The target is an NTF2-like N-terminal transpeptidase domain-containing protein from Flavobacteriaceae.

Target sequence: MKDKAKAIIEHFLNTWKSNNFTGMYELTQQTWKSKHSKKQFKKLLTIKGSNPSRLKSFKVTEIKEFMPTVYDADIVLMIGGNRKKVTARLVCETEPYKPSVDGEFGVNPISLIKNLY

Starting minibinder sequence: NVMDEPLSLEMLKKRLPELIKHRDELISIIKSGKLKDKKDQKEAKALLKQVKLAIKEIKSGEVEAASIRFKRIMYGLRTVDKFIEKAILADAN

Predicted starting complex, target first:
């Protein structure tokens, strides 16, 4: 479970480094994605003149289990010349609103974004 | 299926800091006036009451009630996240 969560958050952050918003959106939590478009996701990342459109580097410093299907990743980000410490939540789901250990991890974008602004 | 399993008092106490964080986030969002929609304000206040009650139930050792309420709050994380997202988007104006 922890290794799967780590793989997904690293993939999400590497996709961000490549400025690939479509790829990032596909890696978001299924429940959140079921209520949001790619356009809404991109808008959320670029809101308030905070422009984290270019992630320079990242380091995942720790991954902790919150619940069997929910993991929190502690991350140091370099965005726009600033160092930011954030915690991103990942939820393992088979379907929207269906947390399960048999599912796929997705990144909760609100958990990440709320600490960038 | 983790949704069907009861939570122990130990597990609930480990999660208490998260509930307190949600309480404080909801209070801040409600006070900020960023929730312009009357329905959203009402729903945020209702969720705040549920979070406060879950905190009380965990502290008093009401394991069965706390477990049911905690699962409803935490697996419905989108309700807290919904209000956070709305507050972020309101600042974009």
């Amino acid at each position: 479970m922890k290794d799967k969560a780590k793989a997904i958050i690293e993939h999400f952050l590497n996709t961000w480094k490549s400025n690939n918003f479509t790829g990032m959106y596909e890696l978001t939590q299924q429940t959140w994605k079921s209520k949001h478009s790619k356009k809404q996701f991109k808008k959320l990342l670029t809101i308030k003149g905070s422009n984290p459109s270019r992630l320079k580097s990242f380091k995942v410093t720790e991954i902790k289990e919150f619940m069997p299907t929910v993991y929190d990743a502690d991350i140091v980000l370099m965005i726009g010349g600033n160092r930011k410490k954030v915690t991103a939540r990942l939820v393992c789901e088979t379907e929207p609103y269906k947390p399960s250990v048999d599912g796929e991890f997705g990144v909760n974008p609100i958990s990440l974004i709320k600490n960038l602004y | 299926n983790v949704m069907d399993e009861p939570l122990s008092l130990e597990m609930l106490k480990k999660r208490l800091p998260e509930l307190i964080k949600h309480r404080d986030e909801l209070i801040s969002i409600i006070k900020s006036g960023k929730l312009k929609d009357k329905k959203d304000q009402k729903e945020a206040k209702a969720l705040l009451k549920q979070v406060k009650l879950a905190i009380k139930e965990i502290k008093s050792g009401e394991v069965e009630a706390a477990s049911i309420r905690f699962k409803r709050i935490m697996y419905g994380l989108r309700t807290v996240d919904k209000f956070i997202e709305k507050a972020i988007l309101a600042d974009a104006n």

Every verdict on binding comes from a prediction of the interface, so structures and outcomes alike are computed rather than measured.

Trial 1. What happens with p.Ile84Tyr, which puts an aromatic ring in place of a branched aliphatic side chain in the binder's third helix?

Prediction: The variant ranks worse than the starting design, which remains the running best. Tyrosine is bulkier than isoleucine and adds a polar hydroxyl group. Neither design can be placed reliably on the target, however, so there are no contacts to explain the drop.

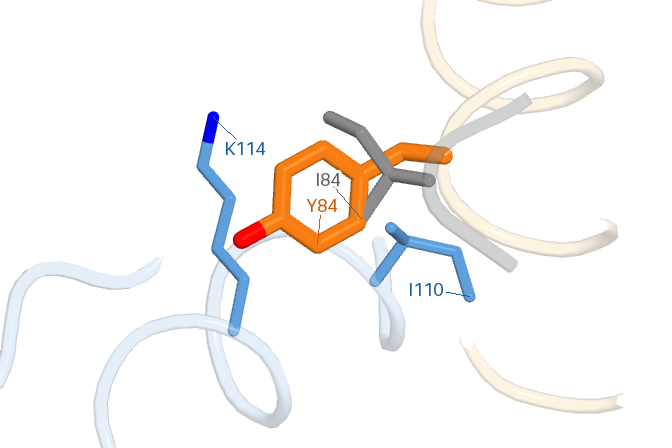
Close-up of p.Ile84Tyr, with the old side chain in gray, the new one in orange, and target residues Ile110 and Lys114 in blue. In every panel, a dashed line is a polar contact in that particular model; only those that persist from model to model count as bonds in the text.

Trial 2. How does the starting design respond to p.Glu18Ala, in its first helix?

Prediction: It is expected to be a weaker binder, and the mutation is dropped. Alanine removes a negative charge and trims the side chain to a methyl group. The binding geometry is uncertain both before and after, so this trial cannot show which loss matters.

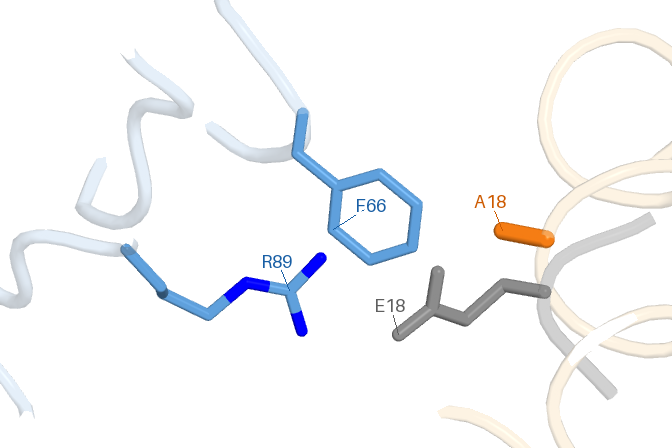
The binder's p.Glu18Ala, shown with target residues Phe66 and Arg89.

Trial 3. What comes of p.Glu18Gln/p.Ile84Tyr, which pairs a neutral amide in the first helix with the tyrosine in the third?

Prediction: The pair ranks worse, and the starting design stays. Glutamine keeps roughly the shape of glutamate without its charge. Because the tyrosine already lowers the ranking alone, the result cannot be pinned on the lost charge, and there is again no dependable model of the complex to consult.

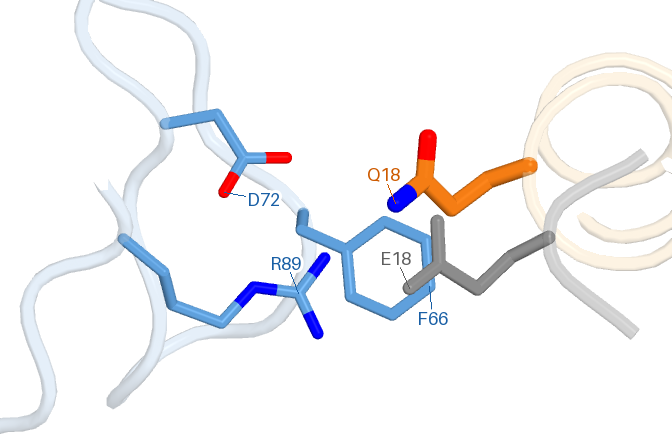
The p.Glu18Gln mutation, shown with target residues Phe66, Asp72 and Arg89.

Trial 4. How does p.Lys21Met/p.Glu85Met fare, replacing charged residues in the first and third helices with methionine?

Prediction: A weaker binder than the starting design is expected, so neither mutation is kept. A positive and a negative side chain both become flexible and hydrophobic. The variant finds no convincing position on the target, and the effects of the two changes cannot be separated here.

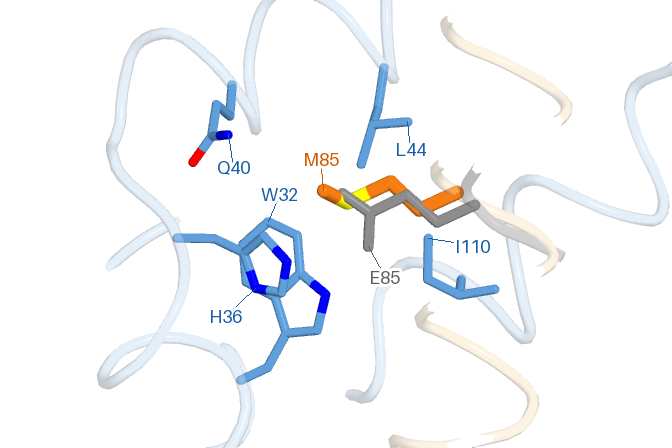
The p.Glu85Met mutation, shown with target residues Trp32, His36, Gln40, Leu44 and Ile110.

Trial 5. What does p.Tyr75His do in the third helix?

Prediction: It ranks worse than the starting design and is set aside. Histidine offers a smaller, more polar ring than tyrosine, with less surface to bury. With the placement of both designs in doubt, that difference cannot be tied to any particular contact.

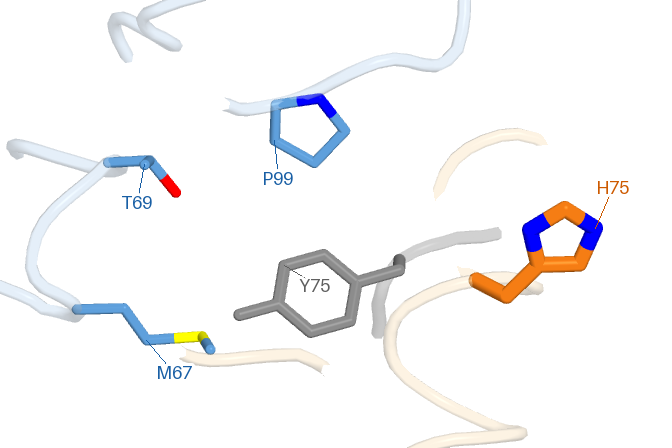
The binder's p.Tyr75His, with target residues Met67, Thr69 and Pro99.

Trial 6. What is the effect of p.Asp81Asn, which turns an acid in the third helix into its amide?

Prediction: This variant is expected to be a weaker binder, leaving the starting design as the running best. Asparagine is about the size of aspartate, but it is neutral and can donate hydrogen bonds as well as accept them. The complex remains poorly defined, so the cause is unresolved.

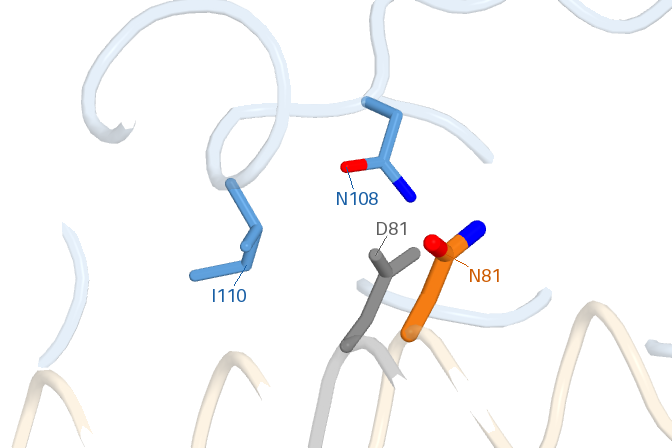
The binder's p.Asp81Asn, with target residues Asn108 and Ile110.

Trial 7. What follows from p.Lys21Glu, a charge reversal in the first helix?

Prediction: The design ranks better and becomes the running best, so p.Lys21Glu is carried forward. The binder now takes up a well-defined position on the target, with its Glu21 just grazing target Lys114. A plausible reading is electrostatic: a lysine here would be repelled by that target lysine, whereas a glutamate is attracted even without close contact. So light a touch offers only limited support for this explanation.

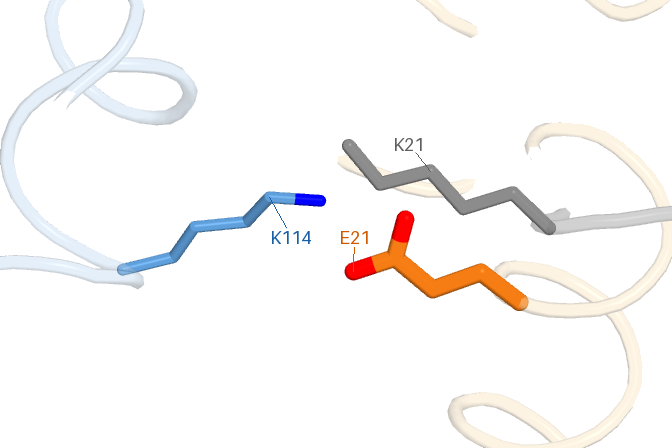
The binder's p.Lys21Glu, shown with target Lys114.

Trial 8. How does the running best take p.Glu18Pro/p.Asp91Glu, with a proline in the first helix and a longer acid near the end of the third?

Prediction: The combination ranks worse and is discarded. In the running best, binder Glu18 forms a salt bridge with target Arg89, although it also lies near the negative charge of target Asp72. Binder Asp91 only brushes target Lys48. After the mutations, the binder's placement becomes uncertain. Proline cannot form the salt bridge and tends to disrupt helices, which makes it the likelier cause, though this trial does not isolate it.

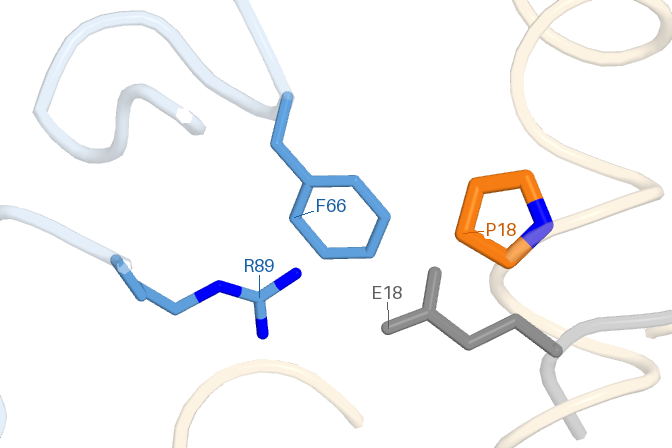
The p.Glu18Pro mutation, shown with target residues Phe66 and Arg89.

Trial 9. Where does p.Leu7Val, in the loop before the first helix, leave the design?

Prediction: It ranks about the same, and the running best keeps its leucine. Both leucine and the shorter valine make only glancing contact with target Met67. Probably neither reaches far enough to bury much of that side chain, so exchanging them changes little.

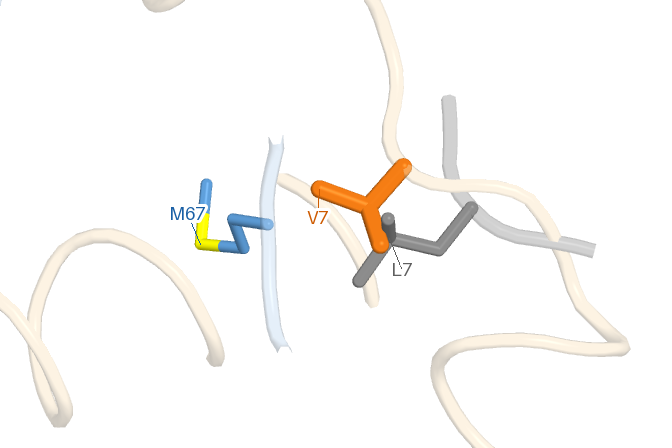
The binder's p.Leu7Val, shown with target Met67.

Trial 10. What happens when p.Glu21Asn/p.Glu85Ile removes an acid from each of the first and third helices?

Prediction: The result is expected to be a far weaker binder, and both glutamates stay. Before the change, binder Glu85 hydrogen-bonds to target His36 and rests against both that residue and target Ile110, while binder Glu21 lies at the edge of target Lys114. Afterward, no reliable binding arrangement remains. Isoleucine's side chain cannot supply the hydrogen bond, and asparagine has no charge to attract the lysine. Either loss, or both, could be responsible.

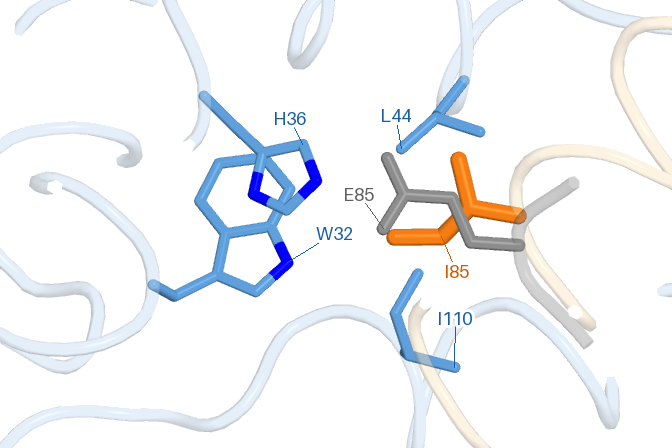
The p.Glu85Ile mutation, shown with target residues Trp32, His36, Leu44 and Ile110.

Trial 11. What does p.Glu85Met do as the only change to the running best?

Prediction: The ranking is essentially unchanged, and the mutation is not adopted. Methionine gives up the hydrogen bond to target His36 but still lies against His36 and Ile110, and it adds packing with target Trp32 and Leu44. The extra hydrophobic contact may offset the lost polar one. This suggests that losing the hydrogen bond is not enough to explain trial 10. It also casts suspicion on p.Lys21Met in trial 4, although that trial begins from a different design.

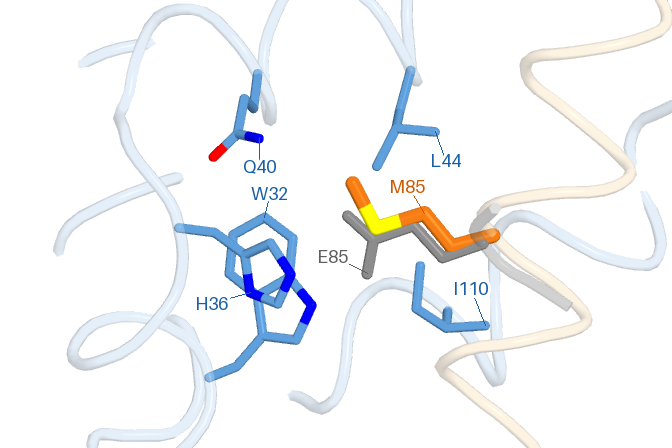
The binder's p.Glu85Met, with target residues Trp32, His36, Gln40, Leu44 and Ile110.

Trial 12. How does the design fare with p.Ile88Val, which shortens a side chain late in the third helix by one carbon?

Prediction: It ranks far worse, so the running best retains isoleucine. Binder Ile88 sits against target Ile47, whereas the valine variant has no dependable placement at all. Valine may be too short to maintain the hydrophobic contact, and it is somewhat less favorable in a helix. Still, the contacts alone do not account for so large a drop.

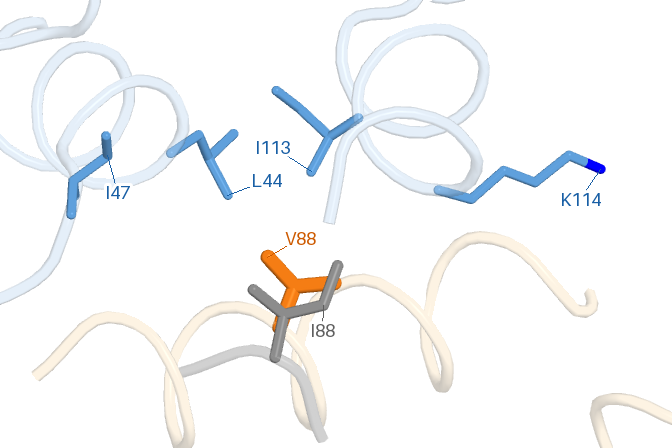
The binder's p.Ile88Val, with target residues Leu44, Ile47, Ile113 and Lys114.

Trial 13. What comes of p.Glu5Ile/p.Leu7Phe, both in the binder's opening loop?

Prediction: A stronger binder is expected, and both mutations join p.Lys21Glu in the new running best. Where leucine only skims target Met67, binder Phe7 packs against target Met67 and Pro68. Binder position 5 makes no consistent contact in this comparison, as either glutamate or isoleucine.

Other contacts shift too. Binder Arg15 gains a hydrogen bond to the backbone of target Phe66, binder Glu18 settles against that same residue, and binder Met74 meets target Met67. Glu18 also no longer sits close to the like charge of target Asp72. In exchange, binder Tyr75 loses its hydrogen bond to target Thr69, and binder Leu77 leaves target Thr31. The phenyl ring plausibly reaches a nonpolar patch that leucine and valine cannot cover, but neither mutation is tested alone, so the credit belongs to the pair.

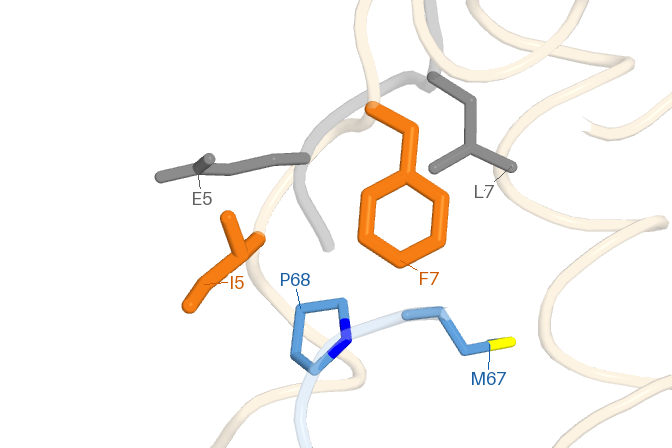
The binder's p.Glu5Ile/p.Leu7Phe, shown with target residues Met67 and Pro68.

Trial 14. What is the effect of p.Met11Phe, which trades a flexible side chain for an aromatic one in the first helix?

Prediction: The variant ranks far better and takes over as the running best, adding this mutation to those already kept. Both the old and new side chains lie against target Met67, while elsewhere binder Val2 loses its contact with target Thr69. A flat, rigid ring may fit the target methionine more snugly, and sulfur often interacts favorably with aromatic rings. That is an inference, since the contact partner is unchanged and does not explain the size of the gain.

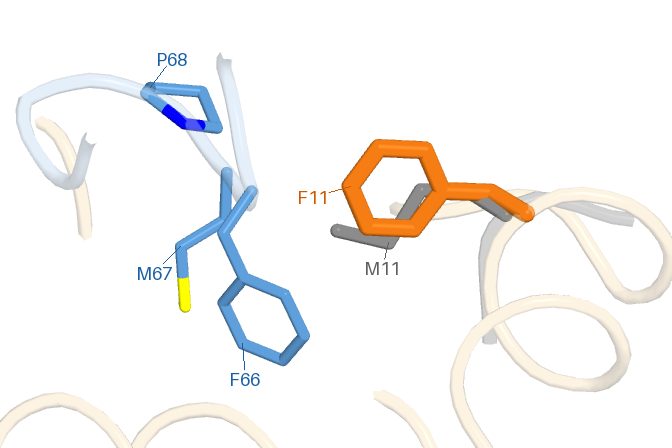
The binder's p.Met11Phe, with target residues Phe66, Met67 and Pro68.

Trial 15. How does p.Phe7Ala/p.Arg78Leu compare, with a small residue in the opening loop and a hydrophobic one in the third helix?

Prediction: This design is expected to be a far weaker binder than the running best, and neither mutation is kept. Binder Ala7 has no lasting contact to replace the ring's hold on target Met67 and Pro68. Binder Ile5, which rests on target Pro68 in the running best, loses that contact, and binder Phe11 comes away from target Met67. The salt bridge that binder Glu21 makes with target Lys114 in the running best also disappears, and binder Glu18 again approaches target Asp72.

Binder Leu78 does reach target Thr31, where arginine has no regular partner, and binder Ile88 regains contact with target Ile47. These additions evidently do not compensate. The losses around target Met67 and Pro68 point toward the missing ring, but a contribution from p.Arg78Leu cannot be excluded.

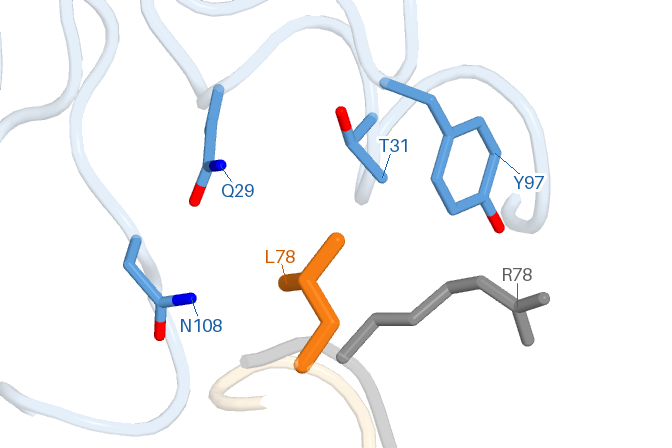
The p.Arg78Leu mutation, shown with target residues Gln29, Thr31, Tyr97 and Asn108.

Trial 16. What happens with p.Phe70Trp, which enlarges an aromatic side chain in the third helix?

Prediction: It ranks far worse, and the running best stands. Binder Phe70 contacts target Phe66 and Met67, but tryptophan keeps only Phe66. The opening loop is affected as well: binder Ile5 and Phe7 both lose target Pro68, and binder Val2 moves from target Pro99 to Pro68. The larger indole ring probably fits this space poorly and disturbs the neighboring packing.

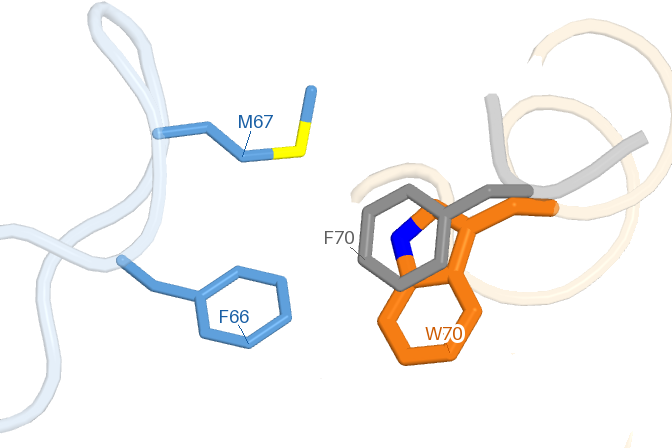
The binder's p.Phe70Trp, with target residues Phe66 and Met67.

The best design overall is the one from trial 14, carrying p.Glu5Ile/p.Leu7Phe/p.Met11Phe/p.Lys21Glu. It ranks far better than the starting design, and its interface is predicted with confidence.

Final sequence: NVMDIPFSLEFLKKRLPELIEHRDELISIIKSGKLKDKKDQKEAKALLKQVKLAIKEIKSGEVEAASIRFKRIMYGLRTVDKFIEKAILADAN

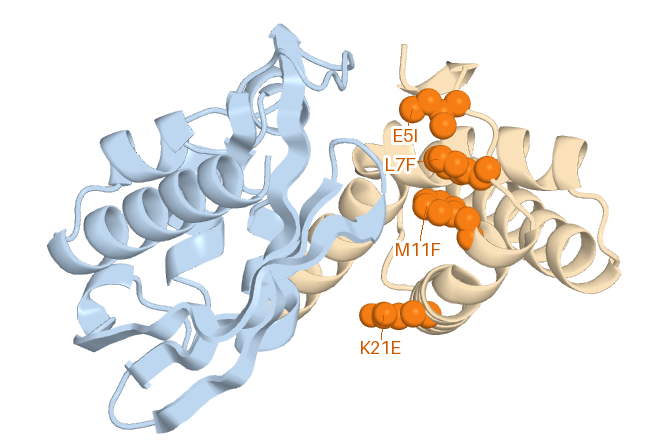
The whole final complex, with the target in pale blue, the binder in pale orange, and the side chains that differ from the start as orange spheres.

The predictions favor a binder that covers target Phe66, Met67 and Pro68 with well-fitted hydrophobic side chains. Phenylalanines at binder positions 7, 11 and 70 gather around target Met67, joined by binder Met74 and Tyr75, while binder Ile5 and Val2 cover target Pro68 and Pro99, respectively. Hydrogen bonds from binder Arg15 and Tyr75 reach the target backbone at Phe66 and Pro68.

They also favor acids opposite the target's basic residues: binder Glu18 pairs with target Arg89, and binder Glu21 and Glu25 with target Lys114. Along the third helix, polar and aliphatic residues share the work. Binder Asp81 hydrogen-bonds to target Asn108, and binder Glu85 to target Trp32 and His36, although methionine at position 85 does about as well in an earlier design. Binder Ile84 lies against target Ile110 and Lys114, and binder Ile88 against target Lys114 and Tyr117. Binder Leu89 and Ala92, which no trial varies, meet target Leu44 and Ile47.

The predictions argue against tryptophan at binder position 70, valine at 88, and the paired mutations that remove Phe7 or Glu21 or put proline at 18. With less structural support, they also disfavor alanine at 18, histidine at 75, asparagine at 81 and tyrosine at 84. Overall, they favor phenylalanine-sized rings around target Met67, negative charge facing target Arg89 and Lys114, and isoleucine kept at binder positions 84 and 88.